# Fitting a minibinder to a charged, helical site on an LprI family protein

A surface crowded with charged side chains is an awkward thing to bind. Water already suits those groups well, so a binder must replace whatever water it displaces, and an acid placed to meet a lysine may also land beside an aspartate. That is the problem at this mostly helical site on a lysozyme inhibitor LprI family protein from *Pseudomonas viridiflava*.

The target sequence: MRKGRKNTADARLNDSYKKLIARAQRQYRSDARLGDEFKAKLKESQRAWLKLRDTNCPLEAFEIEVGQAAYLTTINNCVAGMSLERAAYLDKVLPDI

The starting 67-residue minibinder: ESLEERVERRVEEIIDDEDADDDDMLFLQSRYKIQEILPELVKENPDASPSEIIAKLKAEYKKSVAA

Every structure and outcome here is a computer prediction, with no lab measurement behind it. Each design mutates the running best, initially the starting binder, and is compared with it.

## Helix 1, helix 2 and the loop between

Would D17→E with A20→G hurt the binder's grip? Yes, predicted binding weakens. Both sit in the loop after helix 1, and their contacts hardly change: residue 17 still grazes the target's R47, and the backbone at 20 still hydrogen-bonds to its K43. Farther off, binder Y32 loses a hydrogen bond to target D54. Glycine may loosen the loop, but the local contacts don't explain the drop.

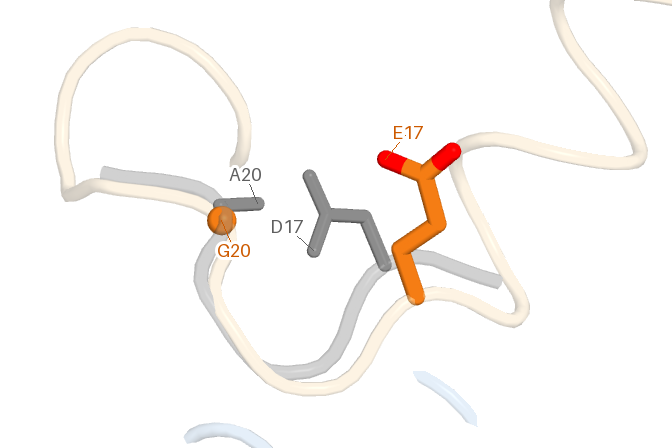
The D17→E and A20→G mutations, with old side chains gray and new ones orange; target residues, blue in the close-ups, are too distant to appear here. In every panel, a dashed line is a polar contact in that particular model; the text counts only contacts that most of the models share.

I15→Q with L26→H: good idea or bad idea? Bad, as modelled affinity drops. On helix 1, Q15 keeps isoleucine's contact with the target's K51 and adds hydrogen bonds to its R47, L50 and D54. On helix 2, H26 gives up leucine's contact with target K18 and its backbone bond to N14. New hydrogen bonds must repay the cost of shedding water, and these may not make up for the lost hydrocarbon.

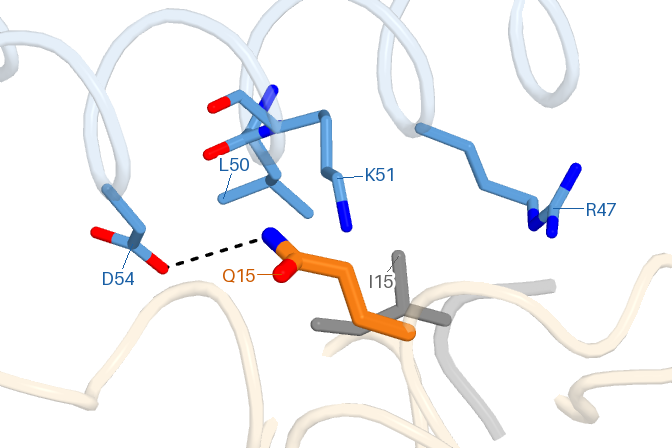
I15→Q beside target residues R47, L50, K51 and D54.

Is L28→D with Y61→V a gain or a loss? Seemingly a large loss, by the prediction. Binder L28 lies against the target's L50. Aspartate stays there and forms a salt bridge with target R53, but it also puts negative charge near D54. On helix 4, valine cannot make tyrosine's hydrogen bond to target N14. Either change could outweigh the new bridge.

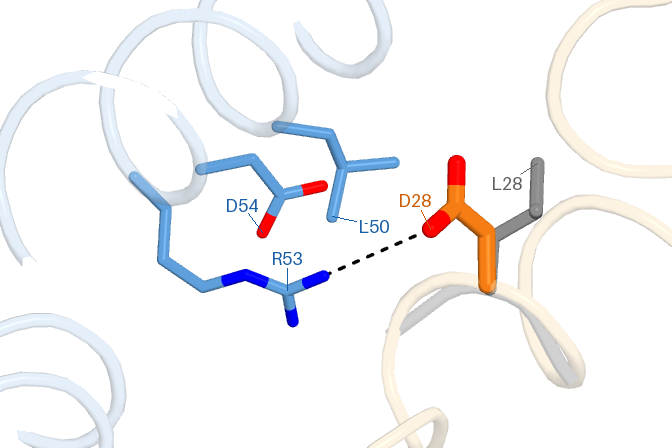
L28→D among the target's L50, R53 and D54.

Would I15→A with L26→G strengthen the grip? No, it is predicted to weaken. A15 makes a backbone bond to the target's R47 but no longer reaches K51, while G26 only brushes target N14 and leaves K18 behind. Smaller residues probably leave lysine's hydrocarbon stem uncovered at these spots, and glycine may also soften helix 2.

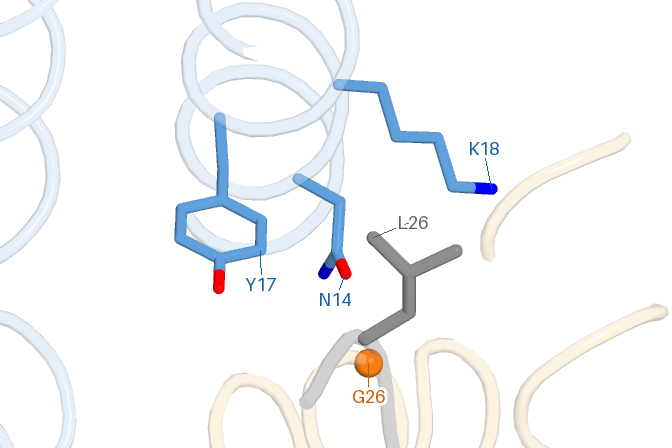
L26→G facing target residues N14, Y17 and K18.

What do M25→V and L26→F do to binding? It becomes much weaker in the model. Binder M25 spans the target's Y17 and Q46, whereas valine reaches only Y17. F26 adds contact with that tyrosine but loses the backbone bond to target N14. A short, branched residue beside a rigid ring may fit less well than methionine and leucine do.

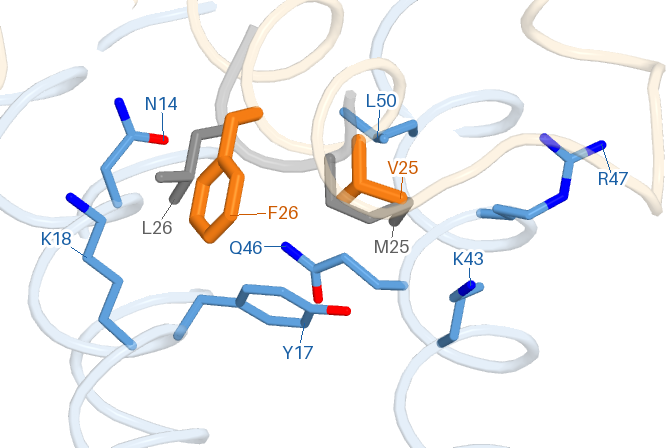
M25→V and L26→F with the target's N14, Y17, K18, K43, Q46, R47 and L50.

Would D17→E with L28→Q hurt the grip? Yes, the predicted loss is large. Binder E17 again only skims the target's R47. Q28 keeps leucine's contact with target L50 and its backbone bond to R53, but sets a polar amide against a greasy side chain. With the earlier aspartate result, this suggests that position 28 prefers hydrocarbon, though neither mutation appears alone.

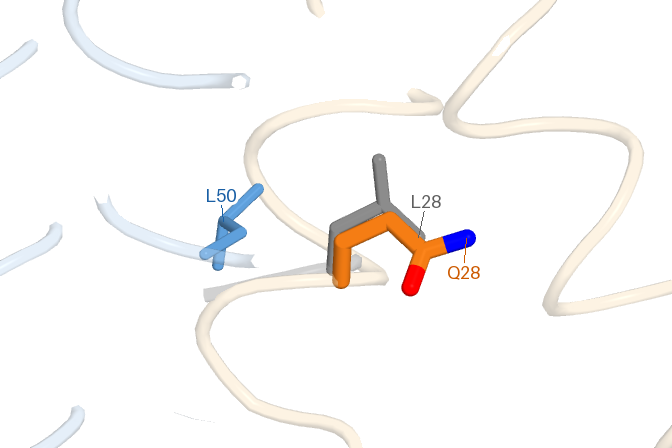
L28→Q next to the target's L50.

## Around the start of helix 3

D17→T with R31→L: a good move or a bad one? A bad one for computed affinity, which falls. Binder T17 loses its faint touch on the target's R47. At the start of helix 3, R31 forms a salt bridge with target D54, and leucine finds no lasting partner in its place. That uncompensated loss is a plausible cause. The starting binder remains the running best.

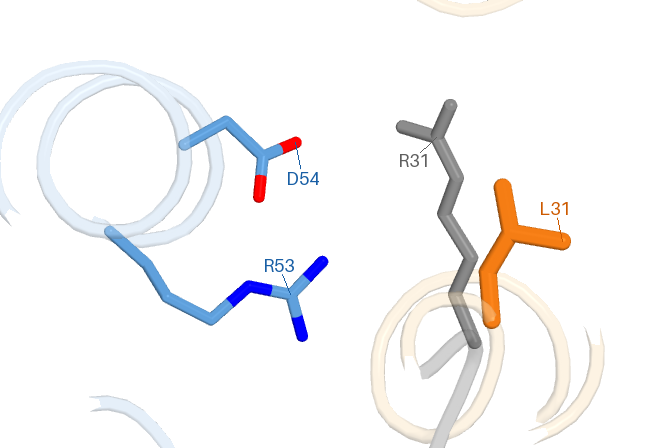
R31→L near target residues R53 and D54.

Is Y32→A with K33→F a gain or a loss? Seemingly a gain in predicted binding, and this design becomes the running best. Binder Y32 had rested against the target's R53, I75 and V79 and hydrogen-bonded to D54. Alanine gives that up and makes a backbone bond to target D10, while F33 only grazes N7 and D10, the latter once lysine's contact.

Elsewhere, binder E12 gains a salt bridge to target K51, and I15 settles against R47. Perhaps removing the bulky tyrosine lets the binder reseat, although the two mutations can't be separated.

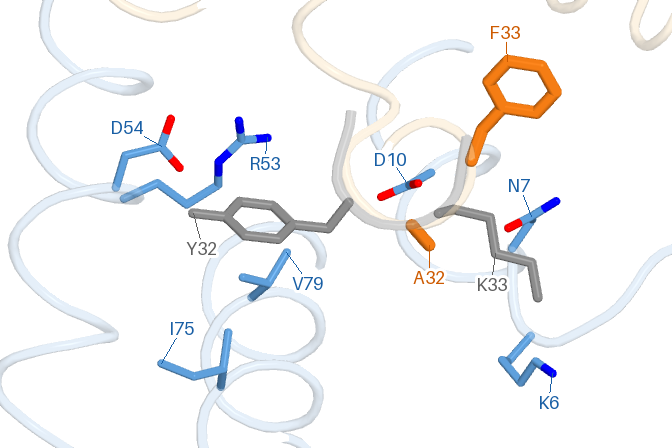
Y32→A and K33→F with the target's K6, N7, D10, R53, D54, I75 and V79.

Would A20→T with Q29→Y strengthen the grip? No, the prediction is far worse, and the binder cannot be placed reliably. Before the change, A20's backbone bonds to the target's K43, and Q29 touches its L13 while hydrogen-bonding to N14 and Q46. Tyrosine may be too large for glutamine's niche, but without a trustworthy pose that is a guess.

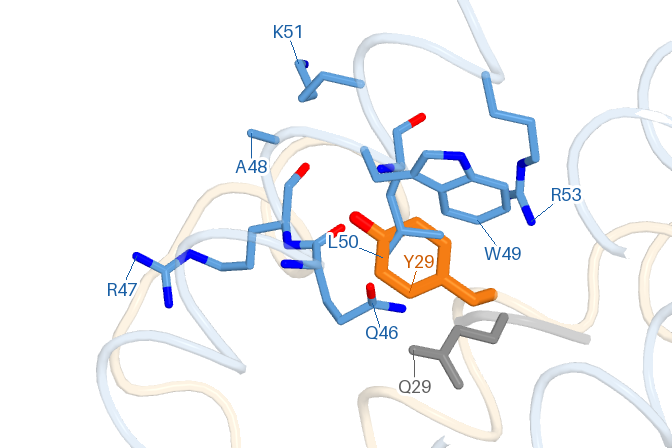
Q29→Y laid onto the earlier design's pose, among target residues Q46, R47, A48, W49, L50, K51 and R53.

What follows from R31→G with K56→M? Modelled binding becomes stronger, and both mutations are carried forward. By now binder R31 has left the target's D54 and lies against V79 and R53, a fellow positive charge. Glycine removes that likely repulsion and keeps the backbone bond to target D10, which binder F33's backbone now bonds to as well. Residue 56, on helix 4, stays off the target before and after.

Losing this arginine went with a worse result when it had a salt bridge, so its value seems to depend on the pose.

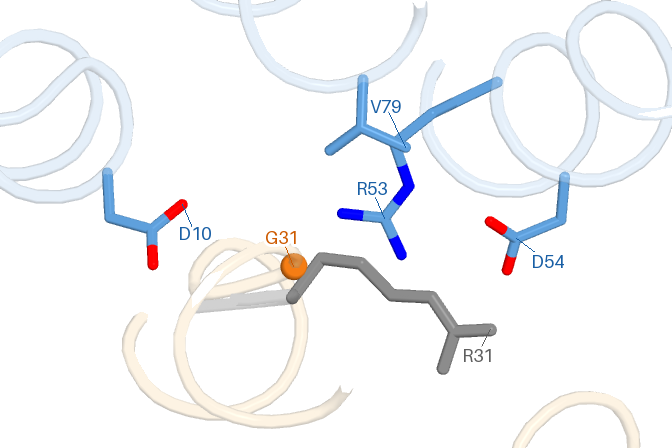
R31→G beside the target's D10, R53, D54 and V79.

Would Q29→V with S30→H hurt the grip? Yes, expected binding weakens sharply. In the loop before helix 3, H30 preserves serine's contacts with the target's D10 and N14. V29 stays near target L13 and gains a backbone bond to R53, but loses Y17 and the hydrogen bonds to N14 and Q46. Glutamine's amide looks hard to replace, though histidine may share the blame.

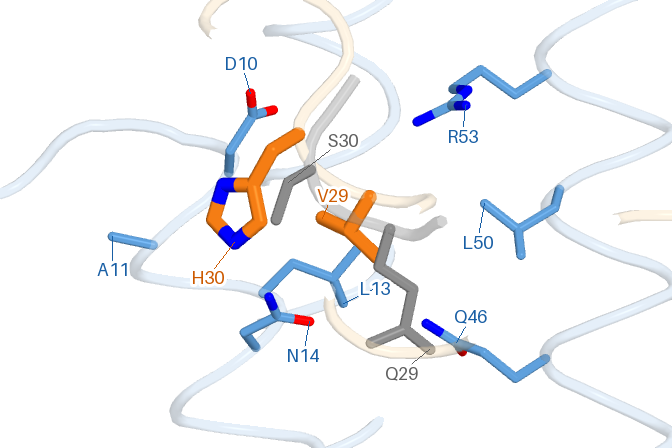
Q29→V and S30→H with target residues D10, A11, L13, N14, Q46, L50 and R53.

## Along the target's K43, R47 and K51

A20→V with D22→G: good idea or bad idea? Bad, with a steep fall in predicted affinity. Binder V20 loses the backbone bond to the target's K43, and G22, on helix 2, loses aspartate's salt bridges to K39 and K43. Neither finds a new partner, which probably leaves this edge of the interface untethered.

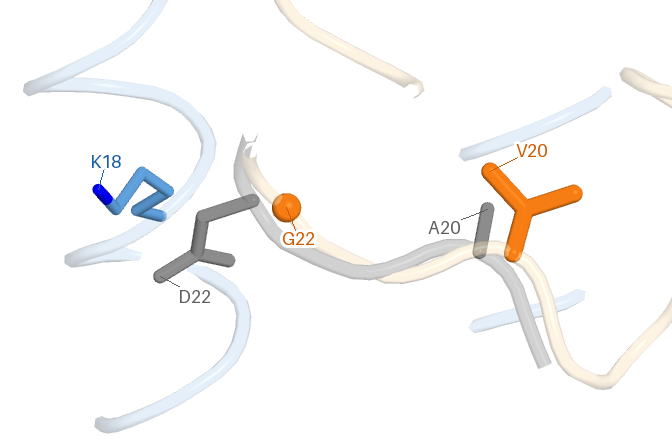
A20→V and D22→G, with the old binder laid onto the new pose and the target's K18 drawn.

Is E12→A with D16→E a gain or a loss? Seemingly neither: the prediction is about level, and the running best stays. Alanine gives up binder E12's salt bridge to the target's K51, but also ends its uncomfortable closeness to D54. E16 maintains aspartate's bridge to K51. The attraction and repulsion at position 12 may roughly cancel.

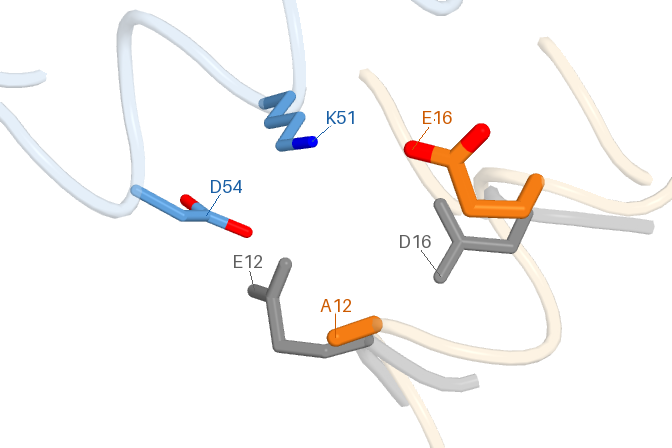
E12→A and D16→E near the target's K51 and D54.

Would D17→S with A67→Q strengthen the grip? Yes, computed binding improves, making this the running best. Where aspartate only skimmed the target's R47, S17 hydrogen-bonds to it through the backbone, and binder I15 gains a similar bond. At the binder's tail, Q67 just reaches target K6, which alanine did not. Serine may help the loop settle, but the credit belongs to the pair.

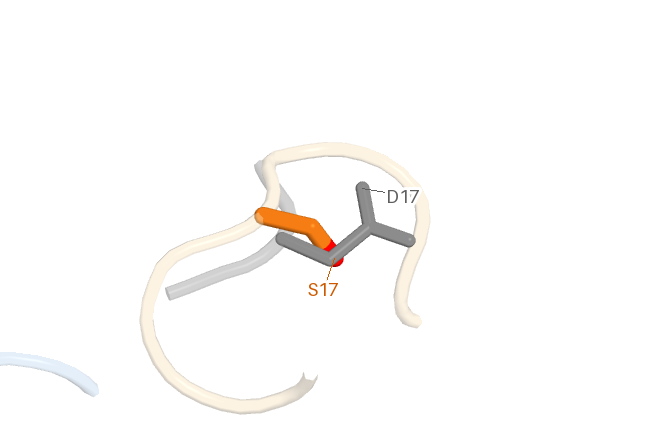
D17→S, with no target residue near enough to be drawn.

What do I15→D and V65→W mean for binding? It becomes far weaker in the prediction. Binder I15 now nestles against the target's R47, L50 and K51, and aspartate trades that packing for a salt bridge to K51. On helix 4, W65 reaches target N14 and K18, where valine had no lasting contact. These additions apparently fail to replace isoleucine's nonpolar cover, though tryptophan could bring its own strain.

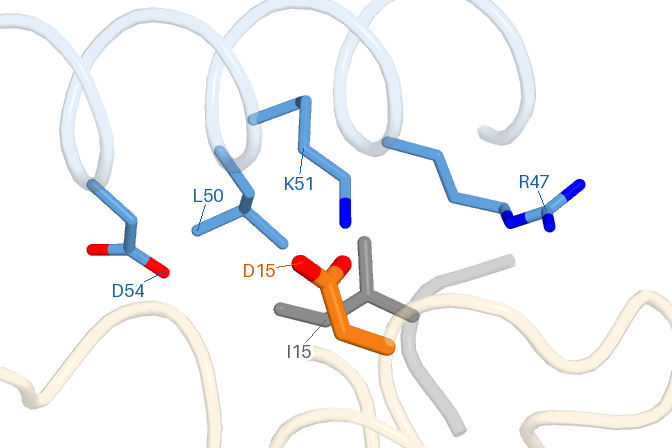
I15→D among target residues R47, L50, K51 and D54.

Would E12→P with D16→A hurt the grip? Yes, severely, according to the model. Both binder acids lose their salt bridges to the target's K51, and binder I15 slips off it too. P12 leaves the interface, while A16 makes only a backbone bond to target R47. The lysine loses its acidic partners, and proline probably distorts helix 1 as well.

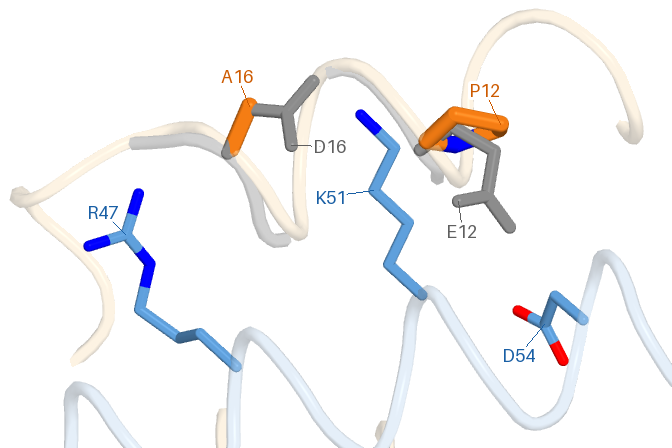
E12→P and D16→A with the target's R47, K51 and D54.

D16→E with E40→D: a good move or a bad one? A bad one, as predicted affinity drops. Binder E16 keeps the salt bridge to the target's K51, but both it and I15 lose their snug fit there. Residue 40, on helix 3, is off the target either way. Since D16→E also appeared in a neutral design, the cause may be the changed background, or aspartate being a poorer helix former at 40.

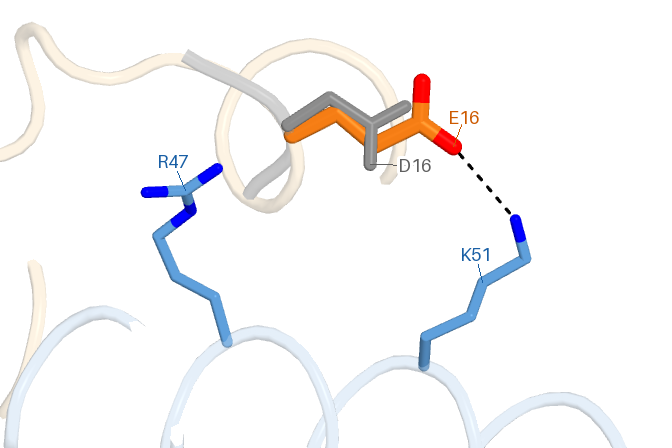
D16→E beside target residues R47 and K51.

## The whole interface

The best design overall carries R31→G, Y32→A, K33→F, D17→S, K56→M and A67→Q. Its interface is confidently modelled, and it is predicted to bind far better than the starting binder.

Its sequence: ESLEERVERRVEEIIDSEDADDDDMLFLQSGAFIQEILPELVKENPDASPSEIIAMLKAEYKKSVAQ

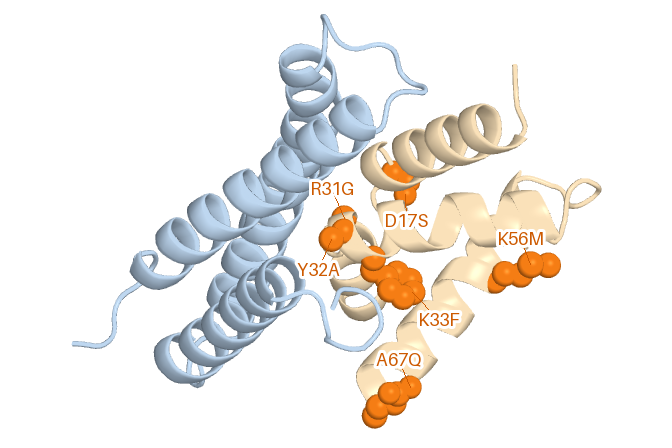
The final complex, with the target pale blue, the binder pale orange and side chains that differ from the start as orange spheres.

What does this target want? The mutations all came in pairs, so preferences at single positions are inferences. The predictions favor flexible or aliphatic hydrocarbon across the middle of the site: binder I15 against target R47, L50 and K51, M25 and L26 around target Y17, and L28 on target L50. Even charged target residues offer nonpolar stems to lean on.

They also favor well-placed polar groups: binder Q29 between the target's N14 and Q46, S30 and Y61 at N14, and an acid at binder position 16 for target K51. Small residues at binder positions 17, 20, 31 and 32 accompany backbone bonds to the target's R47, K43 and D10. Binder D22 seems worth keeping, although its salt bridges come and go, while E12 appears more negotiable.

The predictions discourage swapping binder positions 15 and 28 for polar groups, even for a salt bridge, along with shrinking 25 or 26, replacing Q29 and putting proline in helix 1. They also suggest keeping unpaired positive charge away from the target's R53, and checking any new acid for closeness to its D54.